# Fitting a helical minibinder to a VRR-NUC domain

A protein surface that mixes hydrophobic side chains with charged groups and exposed backbone poses a chemical problem: a binder must cover the oily parts without stranding polar groups away from water. This study addressed such a site on a VRR-NUC domain-containing protein from Weeksellaceae, using an 80-residue minibinder. All structures and binding effects described here were predicted by computation, not measured.

Target sequence: MARLNHAESRLQIACVDWFNYQYRVLSPVFFAVPNGGRRDKTEAKIMKAEGTKAGVSDLLLLTPNEDFNFLAIEMKTTDGRQNPNQKIWQKDVEKLGAKYVICRTVPEFMTEINNYLKSTKFGVKF

Starting binder sequence: MSEFLRRVARLARGHPEEPELRELAERLEALLERGDASHEVAVEAMRGLIAHSDLFSDEEFRAILLELVRVFAEYARRLR

The predicted pose of the binder on its target:
Amino acid sequence: MARLNHAESRLQIACVDWFNYQYRVLSPVFFAVPNGGRRDKTEAKIMKAEGTKAGVSDLLLLTPNEDFNFLAIEMKTTDGRQNPNQKIWQKDVEKLGAKYVICRTVPEFMTEINNYLKSTKFGVKF
Amino acid sequence: MSEFLRRVARLARGHPEEPELRELAERLEALLERGDASHEVAVEAMRGLIAHSDLFSDEEFRAILLELVRVFAEYARRLR
């Protein structure tokens, strides 16, 4: 349990650290979305948070490229799968012109970000 | 954009026990009265909610985030 949770968390932390060093100018529009967060420090809000799963992406990059309006990123360990709410979220953001990707490793995340930013429309250079 | 900022202010006012959300609501309400809505303000407003995301239900948070990305998608489309 704890080891599996730590693996996904460490993956996300590494990706965010890399992004903020590699593309610091874009840090203001790159952010982690709290999923399953607590509403209150007390009680069984944690149990509700596990079903939380509002399904929103773990990370968002709010800058358009040539093909997409923004990038939505879900981080998963190698055996993780989307739950139904994540599939609904994917559908919603893709209707809005987003690129939706699932990244399972740091190199995969780096590749997706680098590819997305090669064709930005707003003159962001890297 | 004005409607998004009003919604953020309303959500923030729902938690008067949190001074930072009260201040956020006051700033947004002042900006709305002056007509100073912008995409930069919308991103900043969303970051303010994210800093206190534990105070909102998952449904509230998803809805406001979806509204942000919808507004941003419209902005991005106009720049094409």
């Amino acid at each position: 349990m704890a080891r599996l949770n730590h693996a996904e968390s460490r993956l996300q932390i590494a990706c965010v650290d890399w992004f903020n060093y590699q593309y610091r100018v874009l840090s203001p529009v790159f952010f982690a979305v709290p999923n399953g967060g607590r509403r209150d420090k007390t009680e069984a809000k944690i149990m509700k948070a596990e079903g939380t799963k509002a399904g929103v992406s773990d990370l968002l990059l709010l800058t358009p490229n040539e093909d997409f309006n923004f990038l939505a990123i879900e981080m998963k360990t190698t055996d993780g799968r989307q739950n139904p709410n994540q599939k609904i979220w994917q559908k919603d953001v893709e209707k809005l012109g987003a690129k939706y990707v699932i990244c399972r490793t740091v190199p995969e995340f780096m590749t997706e970000i680098n590819n997305y930013l090669k064709s930005t429309k707003f003159g962001v250079k890297f | 954009m004005s409607e998004f900022l009003r919604r953020v202010a309303r959500l923030a006012r729902g938690h008067p026990e949190e001074p930072e959300l009260r201040e956020l609501a006051e700033r947004l309400e002042a900006l709305l009265e002056r007509g100073d809505a912008s995409h930069e303000v919308a991103v900043e407003a969303m970051r303010g909610l994210i800093a206190h995301s534990d105070l909102f239900s998952d449904e509230e948070f998803r809805a406001i985030l979806l509204e942000l990305v919808r507004v941003f998608a419209e902005y991005a489309r106009r720049l094409r």

Binder helix 3 lay against target P28 and F31, while helix 4 ran from target V56 and W89 toward target P64 and N69. Each candidate was made from, and compared with, the current lead, meaning the best design up to that point. Residues below belong to the binder unless assigned to the target.

## Candidate 1: S53->E, V69->L, L79->A

In helix 3, S53 had no stable partner. In helix 4, V69 touched target F70 and L79 touched target F122. Carrying all three replacements, the modelled complex appeared more stable than the starting one, and this candidate became the current lead.

L69 reached target L60 and W89 as well as F70, E53 met target P34, and A79 made no consistent contact. The longer leucine plausibly filled hydrophobic space, although its contribution was not isolated.

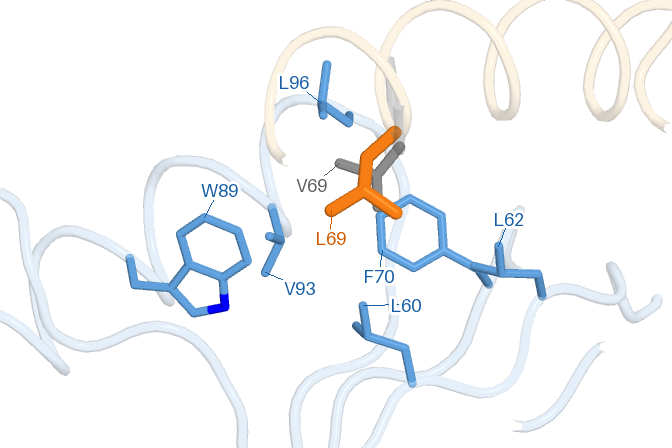
V69->L with target L60, F70 and W89, showing the old side chain in gray, the new one in orange and target residues in blue. These views use one predicted model apiece and draw its polar contacts as dashes; the description keeps to bonds found in a majority of the models.

## Candidate 2: A42->L, R62->Y

A42 in helix 3 made no lasting contact. R62 in helix 4 lay against target V56 and W89 and formed a salt bridge with target D92. The pair of replacements was predicted to outperform the current lead, and both were carried forward.

Y62 kept those neighbours and hydrogen-bonded to target D92, while L66 shifted from target W89 to L96. Tyrosine probably suited this mixed environment, offering a ring for packing and a hydroxyl for the carboxylate. L42 found no partner, but an indirect contribution remained possible.

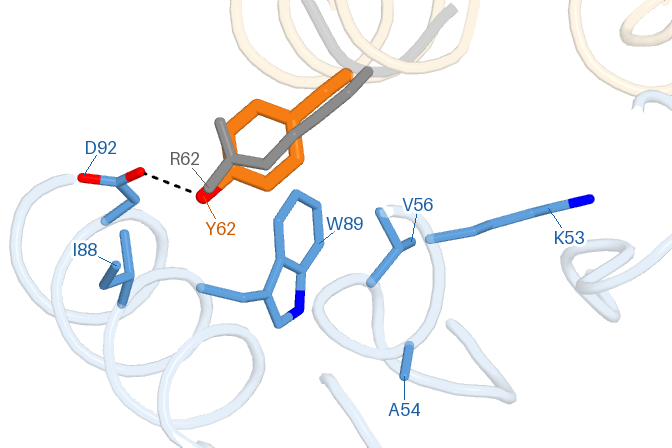
R62->Y with target V56, W89 and D92.

## Candidate 3: R47->V

In the current lead, R47 of helix 3 only grazed target F31. The complex bearing R47->V was predicted to be looser, and the replacement was dropped.

Valine grazed the same residue, so the contacts did not explain the loss. Its branched side chain may have suited the helix less well.

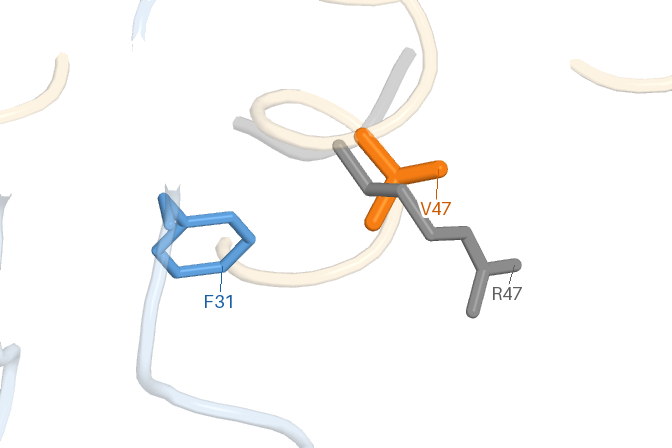
R47->V beside target F31.

## Candidate 4: R70->F, R80->E

R70 in helix 4 rested on target L96, and the terminal R80 hydrogen-bonded to target N69. With both replacements in place, predicted binding was weaker than for the current lead.

F70 still touched target L96, but A73 no longer did. E80 gave up the hydrogen bond and lay against target K121. Either loss could have mattered.

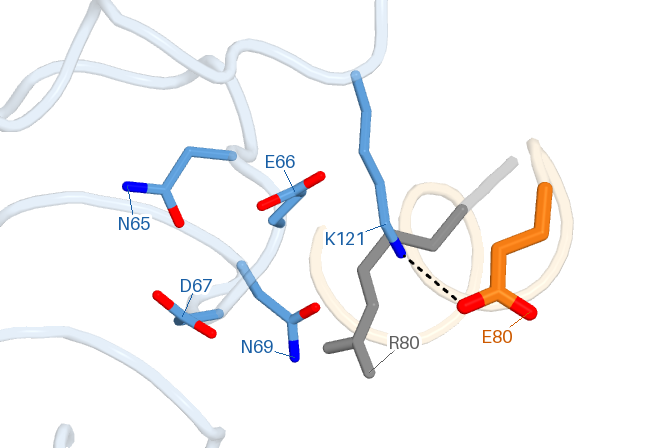
R80->E with target D67, N69 and K121.

## Candidate 5: E53->S, L66->E, A73->E

E53 touched target P34. In helix 4, L66 touched target D92 and L96, and A73 touched target N69 and L96. Carrying these replacements, the modelled complex appeared far less stable than the current lead's.

No reliable binding arrangement emerged. Carboxylates placed beside a target leucine and aspartate would plausibly have been costly to bury, though no single replacement could be blamed.

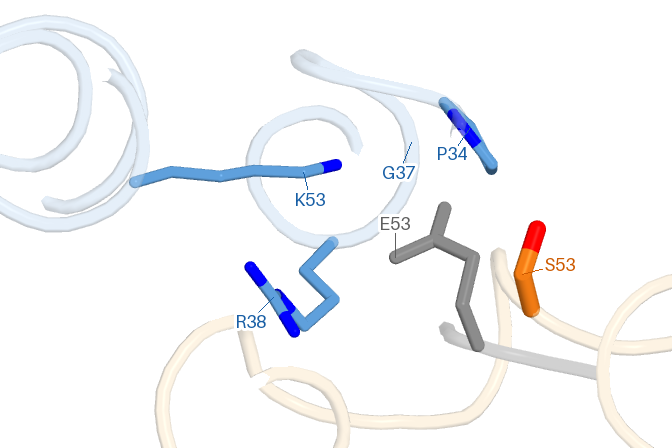
E53->S near target P34 and R38, with the variant laid onto the earlier design's pose.

## Candidate 6: M46->L, R70->Y, R77->K

M46 in helix 3 contacted target F31 and L62. R70 rested on target L96, and R77, farther along helix 4, brushed target N69 and L96. This set was predicted to underperform the current lead.

L46 and Y70 kept the same partners, while K77 brushed only target N69. Such similar contacts left the decline unexplained.

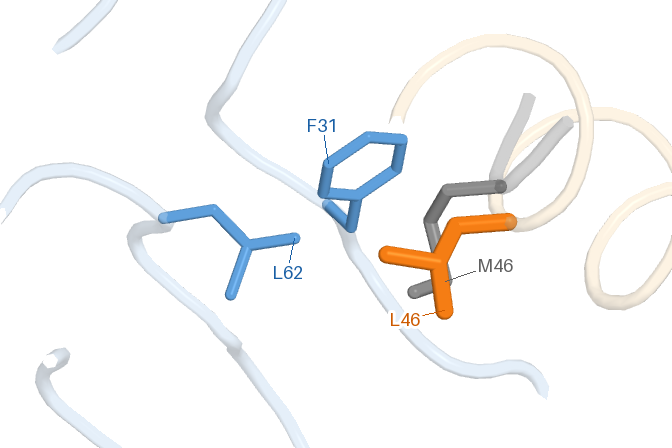
M46->L with target F31 and L62.

## Candidate 7: F72->M, A79->T

F72 in helix 4 lay against target L62 and F70, and in this comparison A79 reached target F122. The complex bearing both replacements was expected to be looser than the current lead's.

M72 retained only target L62, and T79 had no stable partner. A73 also lost target L96, and A76 lost target N69. The flat phenyl ring may have seated this stretch of helix better than flexible methionine.

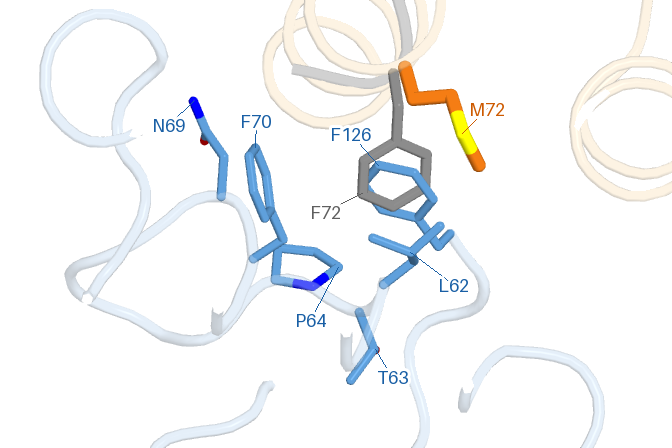
F72->M with target L62, P64 and F70.

## Candidate 8: D54->H

D54 in helix 3 made only glancing contact with target R38 and K41. With D54->H in place, predicted binding was about the same, and the current lead was retained.

Histidine grazed target R39, while H39 and R80 of the binder gained hydrogen bonds to the target backbone without evident benefit. Position 54 seemed too peripheral for this exchange to matter.

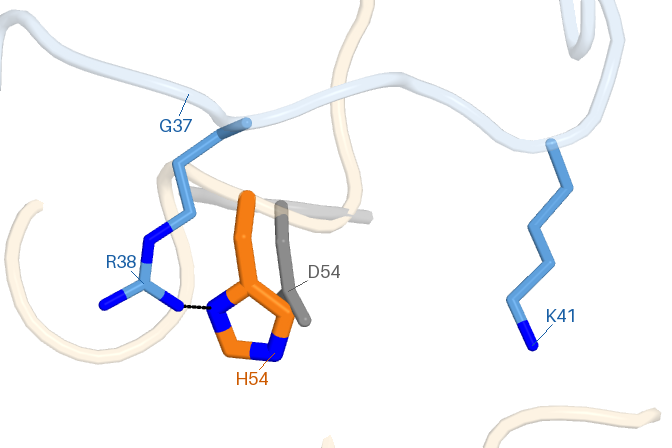
D54->H with target G37, R38 and K41.

## Candidate 9: A76->N, A79->M

Late in helix 4, A76 sat against target P64 and N69, and A79 against target F122. Carrying the two larger residues, the modelled complex appeared less stable than the current lead's.

N76 kept only target P64, M79 found no lasting partner, and R80 lost its hydrogen bond to target N69. Added bulk may have disturbed the close approach to this target loop.

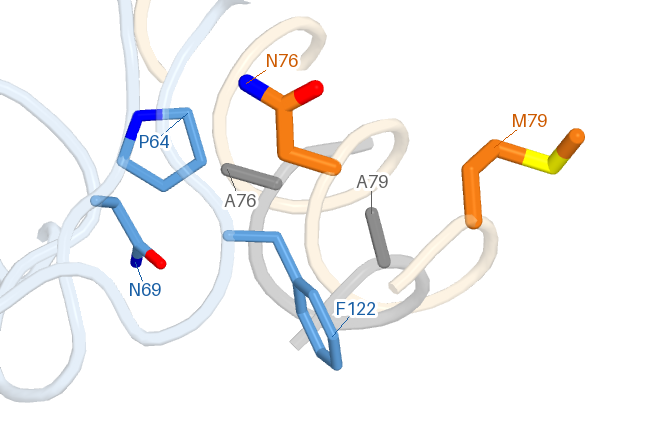
A76->N and A79->M with target P64, N69 and F122.

## Candidate 10: M46->L, E53->S, Y62->F

M46 touched target F31 and L62, and E53 touched target P34. Y62 lay on target V56 and W89 and hydrogen-bonded to target D92. The set was predicted to fall short of the current lead.

L46 kept its partners, but S53 only skimmed target P34 and R39, and L66 lost target L96. F62 preserved the ring packing without the hydrogen bond. The missing hydroxyl was one plausible cause among several.

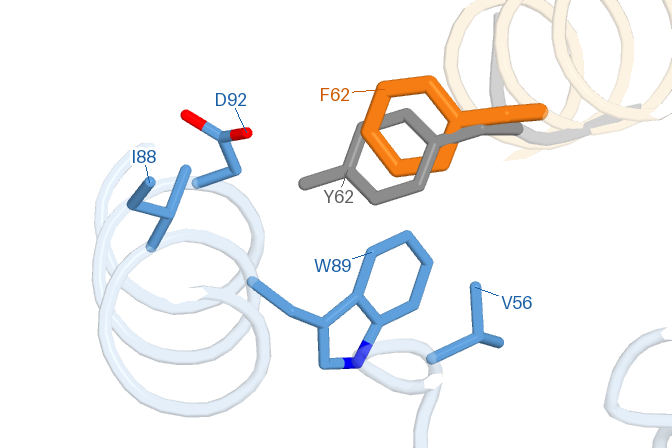
Y62->F with target V56, W89 and D92.

## Candidate 11: E53->F, A76->T

E53 lay against target P34, and A76 against target P64 and N69. The complex bearing these replacements was computed to be looser than the current lead's.

F53 added contact with target R39, whereas T76 lost target N69, as asparagine had. This suggested limited room at position 76, although removing the glutamate could also have contributed.

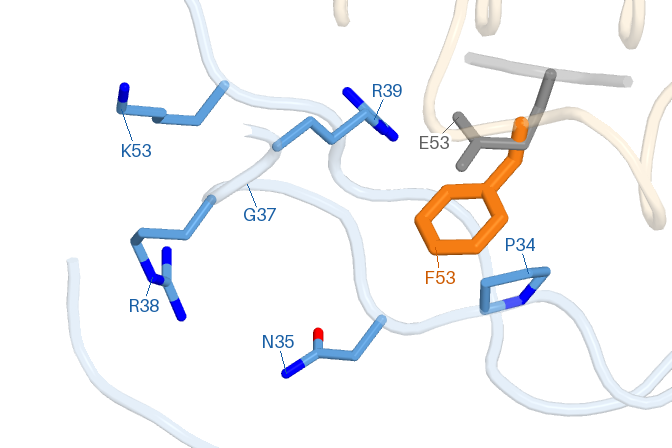
E53->F with target P34, R38 and R39.

## Candidate 12: F61->A, L65->W, R70->F

Along helix 4, F61 touched target V33, L65 touched target V56 and W89, and R70 touched target L96. With all three replaced, predicted binding was much weaker than for the current lead.

A61 lost its contact, W65 additionally reached target V33 and L60, and F70 stayed on target L96. Both L66 and A73 lost that same leucine, so the new rings may have hindered the seating of their neighbours.

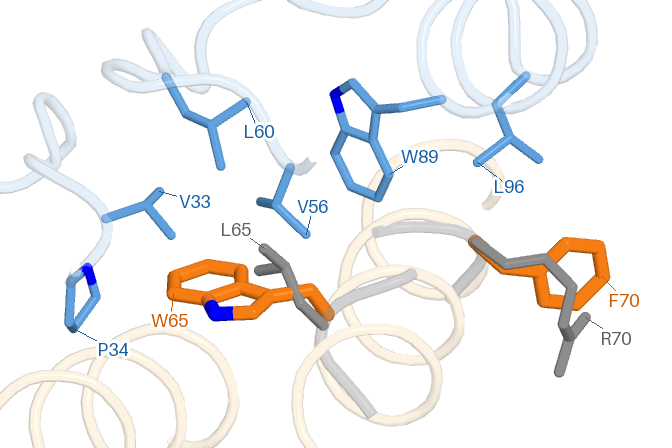
L65->W and R70->F with target V33, V56, L60, W89 and L96.

## Candidate 13: E53->I

Here E53, which rested on target P34, was replaced alone. Carrying E53->I, the modelled complex appeared less stable than the current lead's.

Isoleucine scarcely reached the proline. This isolated a preference for glutamate over isoleucine, perhaps because a flexible, negatively charged side chain better suited a target loop with exposed backbone and nearby arginines.

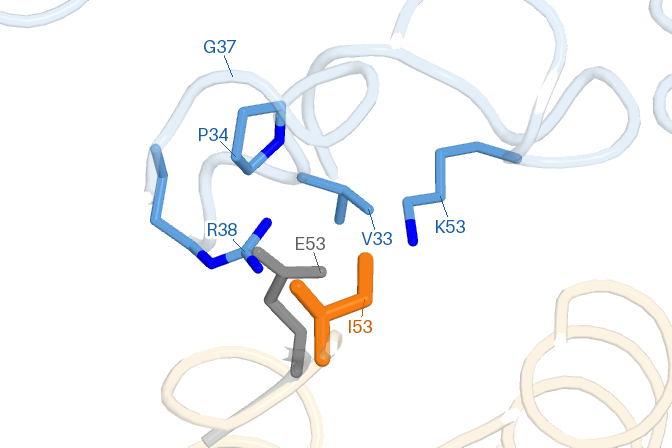
E53->I with target P34, G37 and R38.

## Candidate 14: L69->W, R70->M, R80->E

L69 nestled among target L60, F70 and W89, R70 touched target L96, and R80 hydrogen-bonded to target N69. This set was predicted to underperform the current lead by a wide margin.

The binder could not be placed reliably on the target. Tryptophan may have overfilled the space that held leucine, but the accompanying replacements prevented a firm assignment.

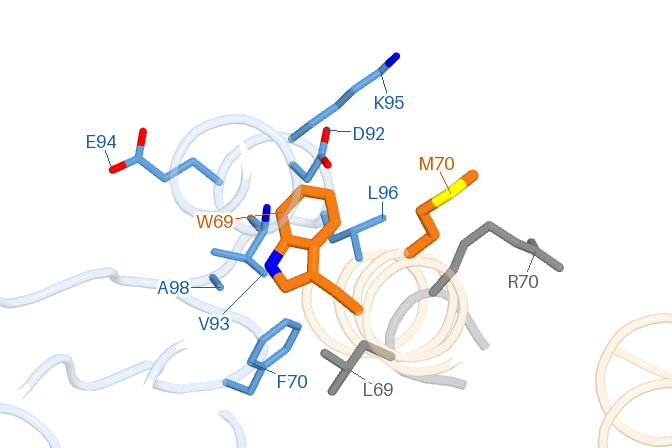
L69->W and R70->M near target F70, V93 and L96, with the variant laid onto the earlier design's pose.

## Candidate 15: F56->L

F56, in the loop between helices 3 and 4, had no persistent target contact. The complex bearing F56->L was predicted to be tighter, and this candidate became the current lead.

L56 also lacked a stable partner. Elsewhere, H39 gained a hydrogen bond to the backbone of target L62 and contact with target T63, and V43 met target V29, although L69 lost target L60. The effect was probably indirect, with the smaller loop residue letting helix 3 settle differently.

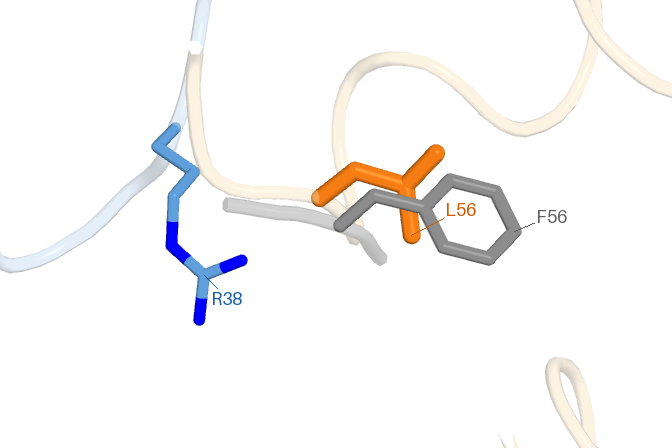
F56->L with target R38.

## Candidate 16: S57->E, F72->N

S57 in the same loop had no regular partner, while F72 covered target L62 and F70. With both replacements in place, predicted binding was far weaker than for the current lead.

No dependable model of the complex resulted. A small polar amide was probably a poor substitute for a ring on this hydrophobic patch, though the loop change may also have hurt.

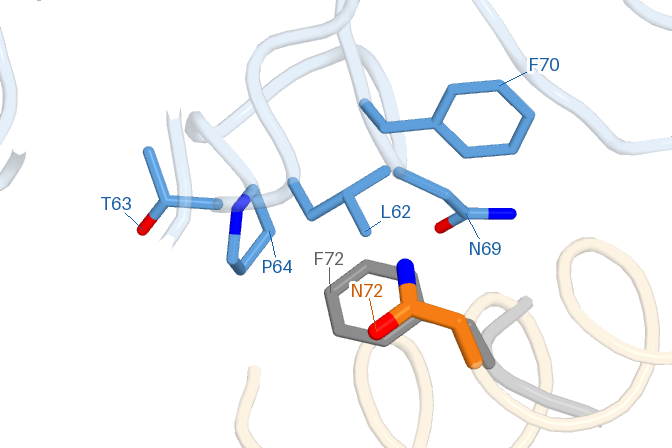
F72->N with target L62, P64 and F70.

## Candidate 17: H15->Y, S57->G

H15 and S57 both lay in loops without sustained target contact. Carrying these replacements, the modelled complex appeared much less stable than the current lead's.

Neither new residue engaged the target, yet H39 lost target T63 and R80 lost target F68. These changes hardly explained so large a decline. Glycine may have loosened the link between the binding helices, or tyrosine may have disturbed the fold.

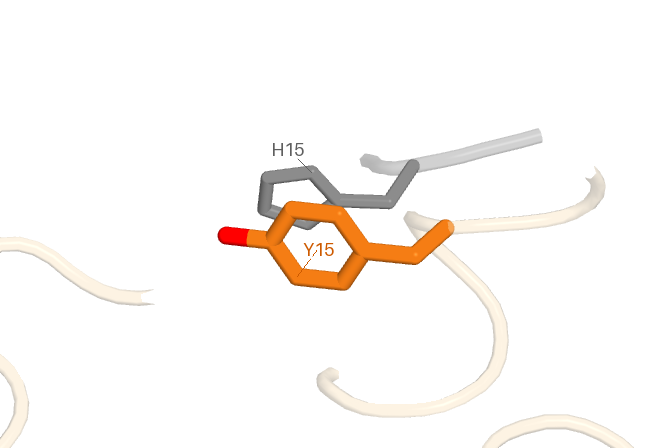
H15->Y, with the old binder laid onto the new pose and no target residue close enough to be drawn.

## Candidate 18: M46->F, Y62->W, A76->S

M46 touched target F31 and L62, and A76 touched target P64 and N69. Y62 contacted target A54, V56 and W89 and hydrogen-bonded to target D92. The set was predicted to underperform the current lead.

F46 and S76 kept their partners, and serine added a hydrogen bond to the backbone of target N69. W62 spread onto target G55, N85 and I88 but lost the bond to D92, while helix 3 lost target T63 and V29. Broader coverage apparently failed to offset these losses.

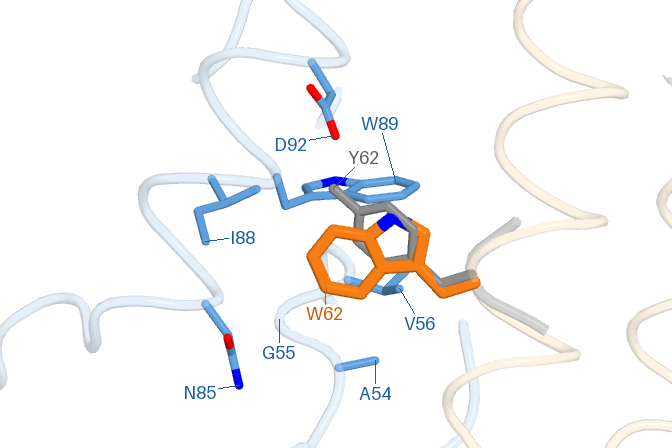
Y62->W with target V56, N85, I88, W89 and D92.

## Candidate 19: A73->R

The methyl group of A73 sat against target N69 and L96. The complex bearing A73->R was predicted to be far looser than the current lead's.

The binder shifted. R73 lay along target P64, D67, F68 and N69, hydrogen-bonding to target N69 and the backbone of target E66 and D67. Meanwhile R70 lost target L96, and R80 traded target F68 for E66. Arginine probably could not fit the original arrangement, and its new bonds did not repay the displacement.

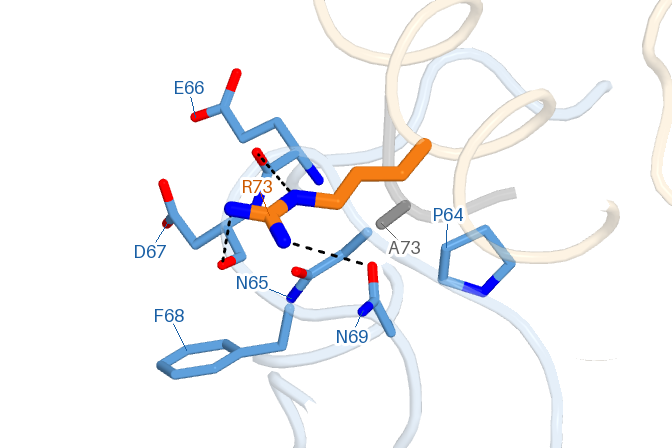
A73->R with target P64, E66, D67, F68 and N69, the old binder laid onto the new pose.

## The final design

Candidate 15 was the best overall, with predicted binding far stronger than at the start. It carried A42->L, S53->E, F56->L, R62->Y, V69->L and L79->A.

Final binder sequence: MSEFLRRVARLARGHPEEPELRELAERLEALLERGDASHEVLVEAMRGLIAHEDLLSDEEFYAILLELLRVFAEYARRAR

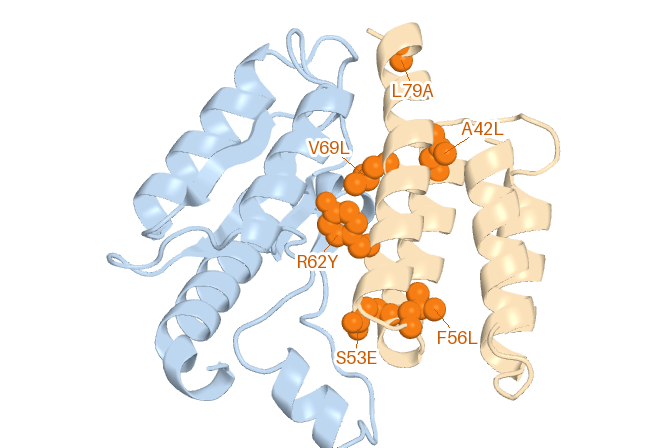
The whole final complex, with the target in pale blue, the binder in pale orange and side chains that differ from the start as orange spheres.

## What this target wanted from a binder

The predictions favored a closely fitted hydrophobic face on helix 4. F61 met target V33, leucines 65 and 69 together covered target V56, F70 and W89, L66 met target L96, and F72 covered target L62 and F70. Tyrosine was favored at 62, where it combined ring packing with a hydrogen bond to target D92. Alanines at 73 and 76 suited the close approach to target N69.

Along helix 3, the favored design placed V43, M46 and I50 around target F31. Polar residues secured the edges: H39, R47 and E53 bonded to the backbone of target L62, P28 and G36 respectively, and R80 bonded to the target loop from E66 to N69. Leucine was preferred to phenylalanine at 56 despite making no stable contact.

The predictions argued directly against valine at 47, isoleucine at 53 and especially arginine at 73. Less specifically, because the replacements came in groups, they disfavored tryptophan at 65 or 69, acids at 66 and 73, larger residues at 76, and loss of M46, S57, R70, F72 or R80. Overall, they favored side chains matched to the available space and polarity over those that merely touched more of the target.